User: The target is an acyl-CoA thioester hydrolase from Flavobacteriales, or possibly one domain of it: MGLLLELKIKKTIMTLEEKILKAETRIFKAVFPSTTNHYDTLFGGTALYHMDEVAFIAATRFSRQKMVTVSSDKIDFKKPIPAGTIIELVGSVTHVGNTSLKVKVEIFIEQMYSDNREKAITGEFTFVAIDDDKQPVSIIKD

The starting binder is an antibody Fv: VH: EVQLQQSGAELVRPGALVKLSCKASGFTFTNYDVHWVKQRPEQGLEWIGWIDLLVGLAIYDPRFRGKASITADTSSNTAYLQLSSLTSEDAAVYYCATQNGLIPGLEFYWGQGTTLTVSA VL: DIQMTQSPSSLFASLGGKVTITCKASQDIGNLLAWFQHKPGKGPRLLIHYASNLAPGIPSRFSGSGSGRDYSFSISNLEPEDIATYYCLQIYTPYTFGGGTKLEIK

Structure prediction before any mutation:
């Protein structure tokens, strides 16, 4: 009765919501003493480097275009990140403009030997899509 | 509440240049795109281009390149459409519209329109 | 450039009735389609976004549907204030309007 219905495979362009979900980027890192200051907490500059990388990956995975960072805003260092913890960086596309994207990056501290997890840092990164001549192009292509 | 107030009607001569304005209130101006749309008498709507207010960059329909220039002044919350080398084909009502991007949700608000007349 | 074919170009309908307007895109636009109402002397008004989602403050008698290339817009329980021209707009890239549909109510 329904044997022919299963043959209909819908292969069309993804919705914006599907592209946002697929572009979400999650990275886990251990915080070793070599990446910490003399108070045994992660250097702020190292944290920002990781955040920029995660944001860039999310922006690129969403758009599949050349993306350049134009600003970083609203960087909020809520808690220091101790050595001997795990951090989770999550980059999510939160705004899709016509030529620009915003990516929210959150860093969570996770304890090594328990399931405790808490937000330590947030930030927002803005990217513009460009062509080979560095001219702005629409975020949505095809 | 988002409001767009466009400049008043313009009467201009062929070959001249005109600059139309669109003043926004009720939102942070740099978080929106501003679009310009043309409507000739008894015709449909024609998209001209937009400016991304977050980064200050404008994109145009190819048919309007060389004709239209879109700029903005964030200090006065005003976007502009400049039309050059005017001809009778440019006589139309021009609308500005704001768009809060495509995500998180589409918001799209329009100004009241500015009538441009080109007379010999 | 994505072409939007909107039909019909004009409609007559009765108060309390229902009308349906269609737009066909020249390619798949992934539900990146909006519907606008345009009355003389005013700017257009957003009714439907993402093919089927009502904009804030829009009555539920307005509806949209479709996917891929084929989209429909309907108004039920027609009221006198619904006299207007209606447009679809694809927001995929670059933006293109349909030709418009003028609705008159007798």
């Amino acid at each position: 009765m329904g044997l022919l219905l299963e043959l209909k495979i819908k292969k069309t362009i993804m919705t914006l919501e599907e592209k946002i979900l697929k572009a979400e980027t999650r990275i886990f890192k251990a915080v070793f003493p070599s990446t910490t200051n003399h108070y045994d907490t992660l250097f702020g500059g190292t944290a920002l480097y990781h955040m920029d990388e995660v944001a860039f990956i999310a922006a690129t995975r969403f758009s599949r275009q050349k993306m350049v960072t134009v600003s970083s805003d609203k960087i909020d260092f809520k808690k220091p990140i101790p050595a001997g913890t795990i951090i989770e960086l999550v980059g999510s596309v939160t705004h899709v403009g016509n030529t620009s994207l915003k990516v929210k990056v959150e860093i969570f501290i996770e304890q090594m030997y328990s399931d405790n997890r808490e937000k330590a840092i947030t930030g927002e990164f803005t990217f513009v899509a460009i062509d080979d001549d560095k001219q702005p192009v629409s975020i949505i292509k095809d | 509440e988002v409001q767009l107030q466009q400049s008043g009607a313009e009467l201009v001569r062929p070959g001249a240049l005109v600059k139309l304005s669109c003043k926004a209130s009720g939102f942070t101006f740099t978080n929106y795109d501003v679009h310009w749309v043309k409507q000739r008498p008894e015709q449909g709507l024609e998209w001209i281009g937009w400016i991304d207010l977050l980064v200050g960059l404008a994109i145009y329909d190819p048919r309007f390149r060389g004709k239209a220039s879109i700029t903005a002044d964030t200090s006065s919350n005003t976007a502009y459409l400049q039309l050059s080398s005017l001809t009778s084909e440019d006589a139309a009502v021009y609308y500005c519209a704001t768009q809060n991007g495509l995500i998180p949700g589409l918001e799209f608000y329009w100004g009241q329109g500015t009538t441009l007349t080109v007379s010999a | 450039d994505i072409q939007m074919t909107q039909s019909p170009s004009s409609l007559f309908a009765s108060l309390g009735g229902k009308v349906t307007i269609t737009c066909k895109a020249s390619q798949d636009i992934g539900n990146l389609l909006a519907w606008f109402q345009h009355k003389p002397g005013k700017g257009p008004r957003l009714l439907i976004h993402y093919a089927s989602n009502l904009a804030p403050g829009i009555p539920s008698r307005f509806s949209g549907s479709g996917s891929g290339r084929d989209y429909s817009f309907s108004i039920s329980n027609l009221e006198p204030e619904d006299i207007a021209t209606y447009y679809c707009l694809q927001i995929y890239t670059p933006y293109t309007f349909g030709g418009g549909t003028k609705l008159e109510i007798k």

Where does it sit?

Model: The site spans the target's helical L16 and I20, strand residues such as V96, T126 and V128, and loops carrying I13, N98, T99 and P136 through D142. Numbering is sequential along each chain, not by an antibody scheme. All structures here are predicted, and the binding outcomes drawn from them are computed, not measured.

User: Light-chain D28 in CDR-L1 rests against target I13. Does D28G disrupt the association?

Model: Yes, association is predicted to suffer. The variant has no reliable pose, but removing the side chain plausibly leaves I13 less covered.

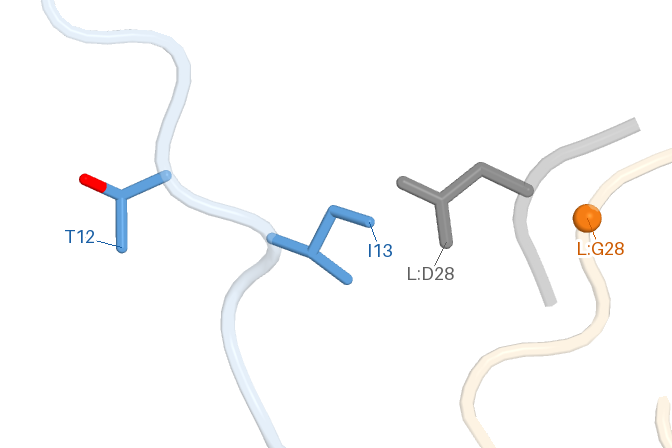
Light-chain D28G near target T12 and I13, with the old side chain gray, the new one orange and target residues blue. Each close-up shows one of several predicted models, with close polar atoms joined by dashes; some don't hold up in repeat predictions, and the text doesn't count them.

User: Take heavy-chain D33Y+I59V+G101R with light-chain Y50D. On the target, D33 hydrogen-bonds to N98, I59 contacts T99, P136 and V137, G101 grazes H95 through G97, and Y50 brushes L16. Is this design worse than the working design?

Model: Yes, it is predicted to be worse, with no dependable placement. Losing aspartate's bond to N98 could matter, but the four swaps cannot be separated.

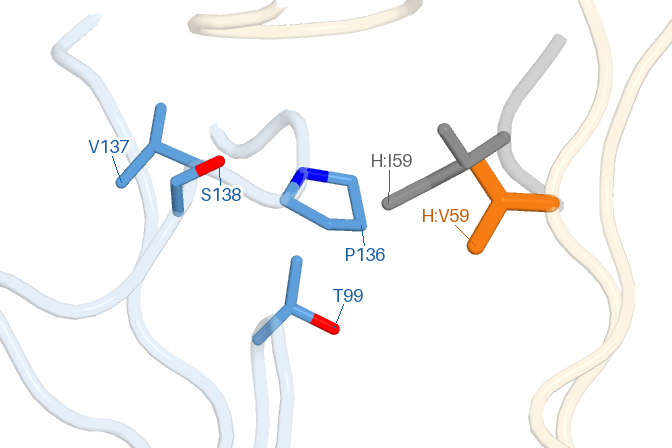
Heavy-chain I59V near target T99, P136, V137 and S138.

User: Light-chain G30 only skims target I13. Does G30S sacrifice binding strength?

Model: Yes, predicted strength falls. The pose is uncertain, so the contacts offer no explanation.

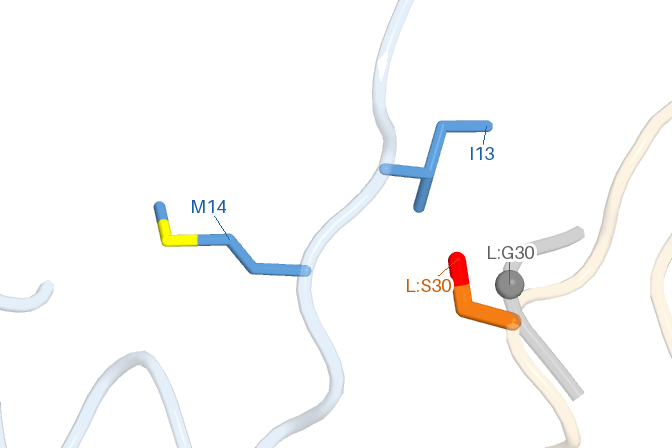
Light-chain G30S near target I13 and M14.

User: Say what light-chain D28M does, replacing the aspartate against target I13.

Model: It loosens the predicted interaction and leaves the placement unresolved. Methionine might seem a natural partner for isoleucine, but both it and glycine trail aspartate, which suggests the short polar side chain contributes more than cover.

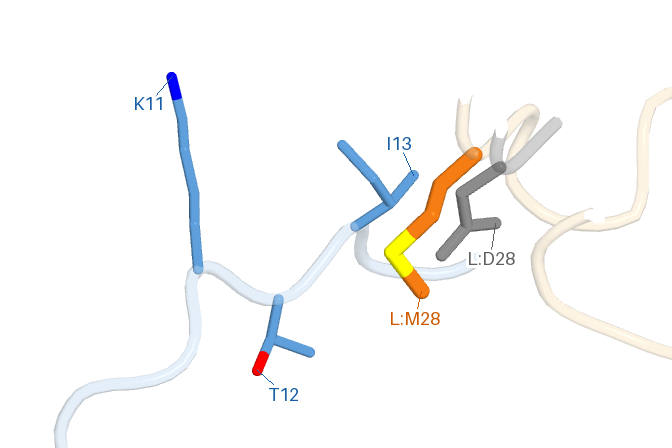
Light-chain D28M near target K11, T12 and I13.

User: Consider heavy-chain D33W+L57Y+G101A+L102M. D33 bonds to target N98, L57 meets P136 and G101 skims H95 through G97. L102 contacts L16, V96 and I140, and its backbone pairs with V96. Is association disrupted?

Model: Yes, in the prediction, and no trustworthy pose emerges. Again the D33 carboxylate and the glycine at 101 go together, so no single swap can be blamed.

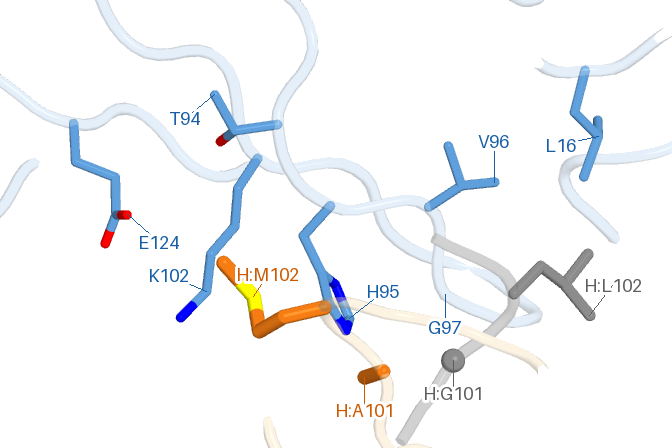
Heavy-chain L102M and G101A, overlaid on the earlier pose, near target L16 and T94 through G97.

User: Is light-chain G30V, at the glycine beside target I13, worse than the working design?

Model: Yes, it is modelled as worse, without a settled pose. Since polar serine and nonpolar valine both lose, the loop may need glycine's small size or backbone freedom.

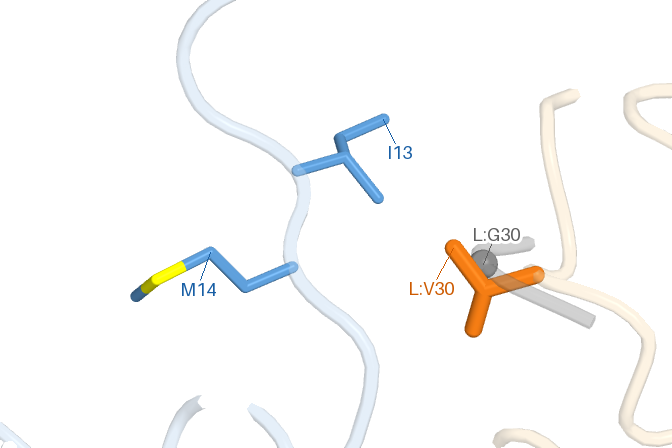
Light-chain G30V near target I13 and M14.

User: Heavy-chain L57 in CDR-H2 lies against target P136. Does L57Y alone sacrifice strength?

Model: No, predicted strength improves, and this becomes the working design. Tyrosine still meets P136, and aromatic rings often stack well on proline. That may outweigh the packing lost between heavy-chain L54, V55 and I59 and target T126, V70 and T99, respectively.

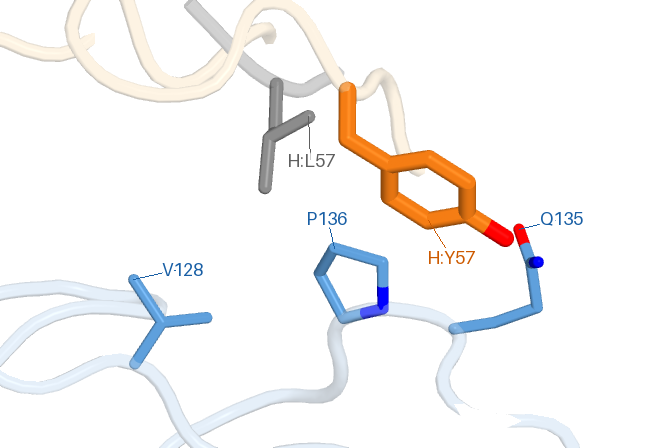
Heavy-chain L57Y near target V128, Q135 and P136.

User: Heavy-chain I103 in CDR-H3 nestles against target L16, I20 and V96, pairing backbones with V96. Say what I103R does.

Model: It loosens the modelled interaction. The pose is unreliable, but a long, charged side chain probably suits this hydrophobic patch poorly.

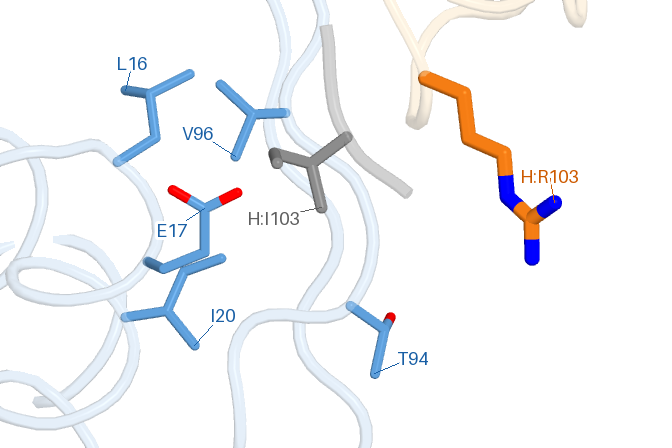
Heavy-chain I103R, overlaid on the earlier pose, near target L16, E17, I20, T94 and V96.

User: Heavy-chain V55 touches target V128. Does V55Q disrupt association?

Model: Yes, severely, according to the prediction. No credible pose remains. Glutamine likely pushes a longer, polar group into a spot suited to compact nonpolar contact.

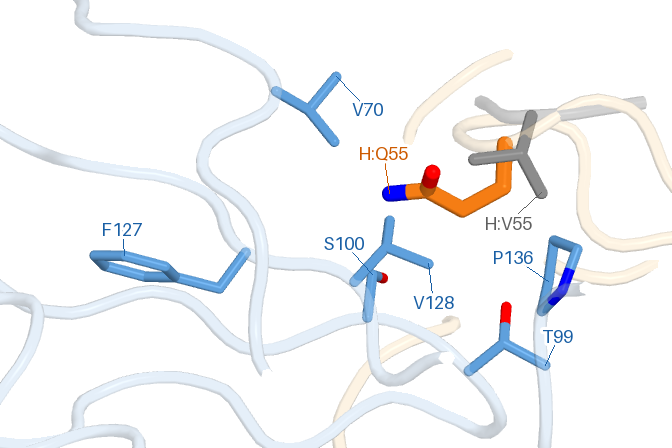
Heavy-chain V55Q, overlaid on the earlier pose, near target V70, S100, V128 and P136.

User: Now heavy-chain Y32H+L54I+N100R+L102Y. Y32 has no steady contact, L54 brushes target V70, S100 and T126, and N100 makes a backbone hydrogen bond to H95. L102 meets L16 and I140 and pairs backbones with V96. Is this design worse?

Model: No, it is predicted to be better, and all four swaps join the working design. Y102 keeps leucine's contacts and adds packing on target V96 and G97. H32 stays off the target, I54 grazes S100, K102 and T126, and R100 only skims H95. Light-chain Y92 also gains contact with target D142. The broader ring at 102 is a plausible contributor, though nothing isolates it.

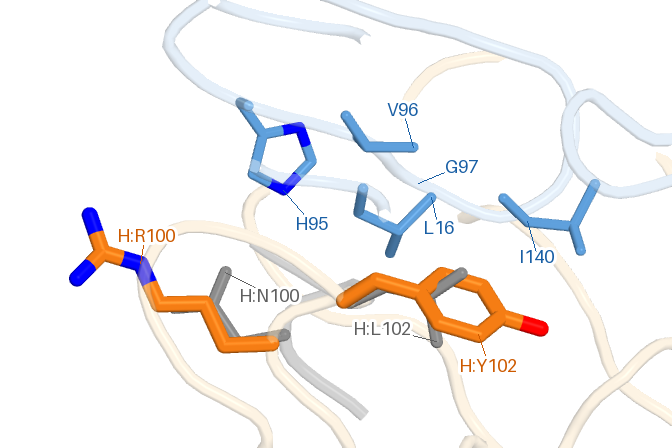
Heavy-chain L102Y and N100R near target L16, H95, V96, G97 and I140.

User: Light-chain I91 in CDR-L3 makes no lasting target contact. Does I91L sacrifice strength?

Model: No, predicted strength rises greatly, and the working design takes the swap. L91 itself only brushes target I140. Elsewhere, heavy-chain W50 gains a hydrogen bond to N98, heavy-chain I54 settles on T126 and light-chain Y50 on L16, while light-chain Y92 stops packing against D142. The effect looks indirect: moving the side chain's branch point may let neighboring loops seat better.

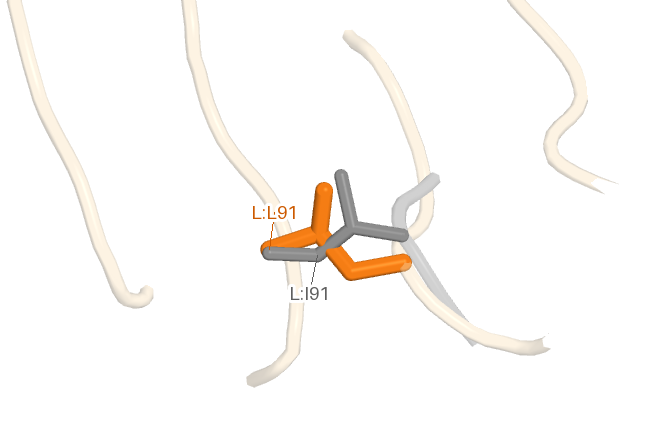
Light-chain I91L, with no target residue close enough to be drawn.

User: Heavy-chain Y57 sits on target P136. Say what reverting it with Y57L does.

Model: It loosens the predicted interaction. Leucine still reaches P136, but light-chain Y50 loses its packing on target L16. Tyrosine now leads in two backgrounds, supporting the idea that a flat ring fits this proline better.

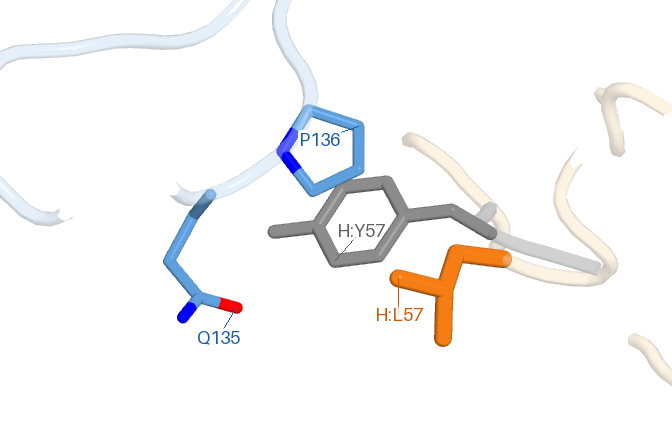
Heavy-chain Y57L near target Q135 and P136.

User: Heavy-chain G101 lightly touches target H95, V96 and G97. Does G101V disrupt association?

Model: Yes, the modelled association weakens. Valine packs on V96 and heavy-chain D33 gains contact with G97, but heavy-chain Y102 loses its packing on L16 and V96 and its backbone bond to V96. The added bulk seems to displace a more valuable neighbor.

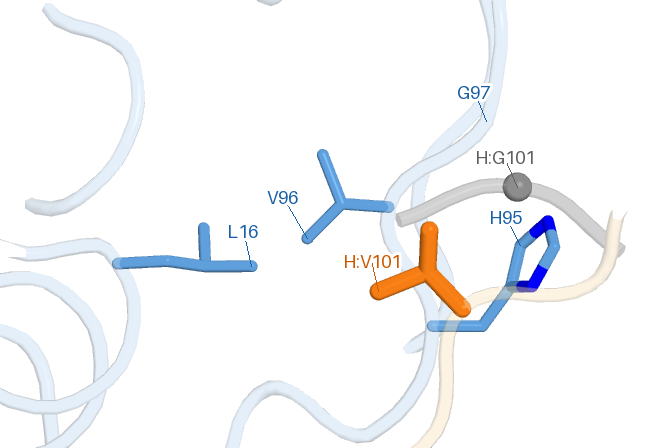
Heavy-chain G101V near target L16, H95, V96 and G97.

User: Light-chain Y92 lies against target I140 and K141. Is Y92F worse than the working design?

Model: No, it is predicted to be about equivalent, and tyrosine stays. Phenylalanine keeps both contacts, so the ring appears to suffice without the hydroxyl.

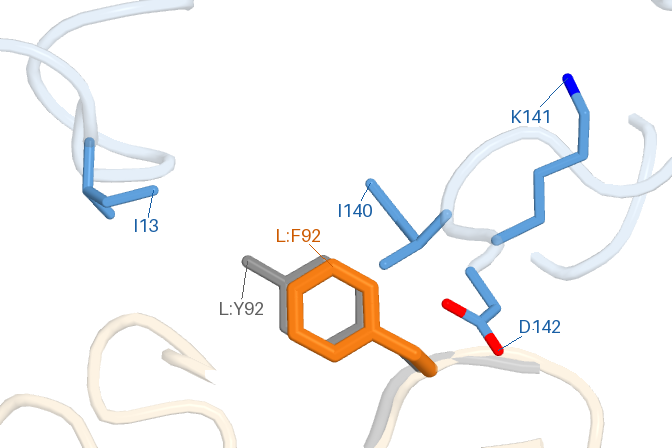
Light-chain Y92F near target I13, I140, K141 and D142.

User: What about heavy-chain I54L+Y57L+R100P+Y102L? I54 meets target T126, Y57 meets P136 and R100 grazes H95. Y102 covers L16, V96, G97 and I140 and pairs backbones with V96. Is strength sacrificed?

Model: Yes, predicted strength drops sharply, and the placement is uncertain. Two contacting rings disappear, and proline could distort CDR-H3 near its backbone pairing. Only Y57L is known to lower the prediction by itself.

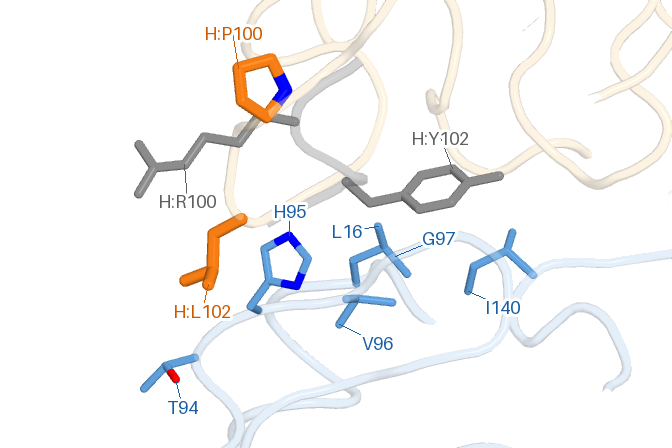
Heavy-chain Y102L and R100P, overlaid on the earlier pose, near target L16, H95, V96 and I140.

User: Say what heavy-chain V34A+Y57L+R100P+Y102L does. V34 has no steady target contact, and the other three old residues touch the target as just described.

Model: It greatly loosens the predicted interaction, again with no reliable pose. Keeping I54 does not rescue this design, which casts suspicion on the three shared swaps without clearing V34A.

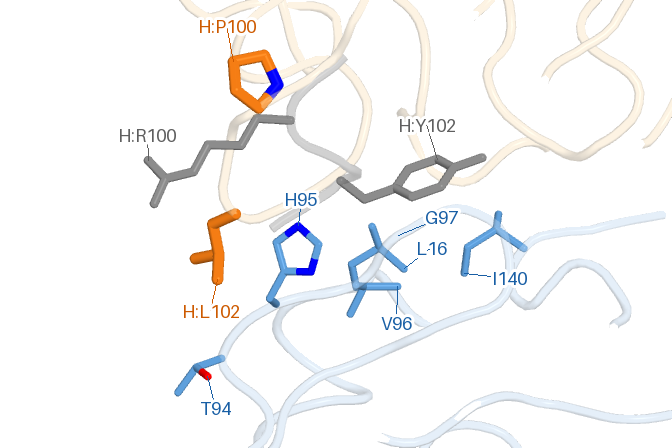
Heavy-chain Y102L and R100P in this design, overlaid on the earlier pose, near target L16 and T94 through G97.

User: Light-chain L32 leans on target L16. Does L32S disrupt association?

Model: Yes, predicted association declines. Serine makes no steady contact. Heavy-chain I103 loses L16 and its backbone bond to V96, and heavy-chain Y102 loses G97. New hydrogen bonds from heavy-chain W50 to N98 and light-chain D28 to I13, plus heavy-chain I54 packing on S100, do not compensate. Leucine probably helps hold together the hydrophobic cluster around L16.

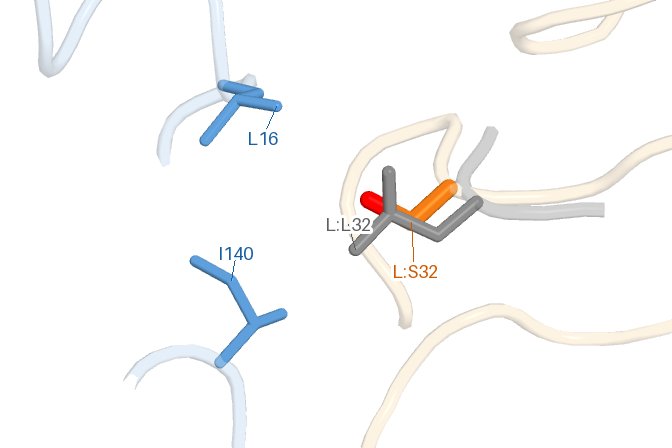
Light-chain L32S near target L16 and I140.

User: Which design comes out best overall?

Model: The one with heavy-chain Y32H+L54I+L57Y+N100R+L102Y and light-chain I91L. Its modelled interface is confident, and it is predicted to bind far better than the start.

Its sequence is: VH: EVQLQQSGAELVRPGALVKLSCKASGFTFTNHDVHWVKQRPEQGLEWIGWIDLIVGYAIYDPRFRGKASITADTSSNTAYLQLSSLTSEDAAVYYCATQRGYIPGLEFYWGQGTTLTVSA VL: DIQMTQSPSSLFASLGGKVTITCKASQDIGNLLAWFQHKPGKGPRLLIHYASNLAPGIPSRFSGSGSGRDYSFSISNLEPEDIATYYCLQLYTPYTFGGGTKLEIK

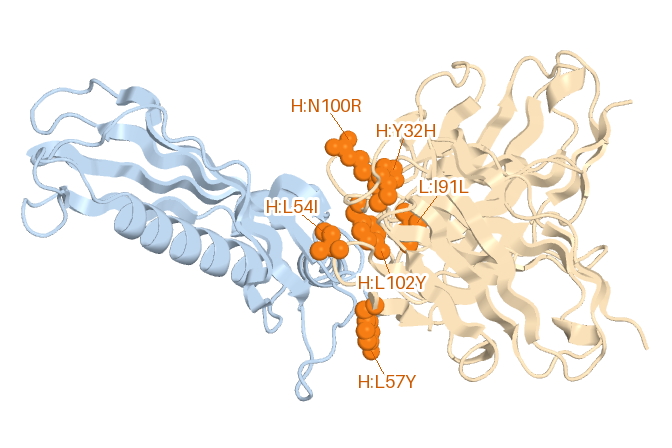
The whole final complex, with the target pale blue, the binder pale orange and side chains that differ from the start as orange spheres.

User: What does this target want from a binder?

Model: The predictions favor nonpolar cover for target L16, I20, V96 and I140, supplied by heavy-chain Y102 and I103 and light-chain L32 and Y50. Both of those heavy-chain residues pair backbones with V96, and glycine at heavy-chain 101 seems to leave them room. The predictions also favor a ring at heavy-chain 57 against P136, compact valine at heavy-chain 55 against V128, and leucine at light-chain 91, just off the interface. Either tyrosine or phenylalanine serves at light-chain 92, against I140 and K141.

In the final model, heavy-chain D33, W50 and D52 hydrogen-bond to the target's N98 through S100 stretch, and light-chain T93 to S138, I140 and D142, though none is swapped alone. Near target I13, light-chain D28 and G30 outdo the replacements tried.

The predictions disfavor polar or charged swaps at heavy-chain 55 and 103 and light-chain 32, and added bulk at light-chain 30 or heavy-chain 101. They also disfavor combining proline at heavy-chain 100 with loss of the rings at 57 and 102.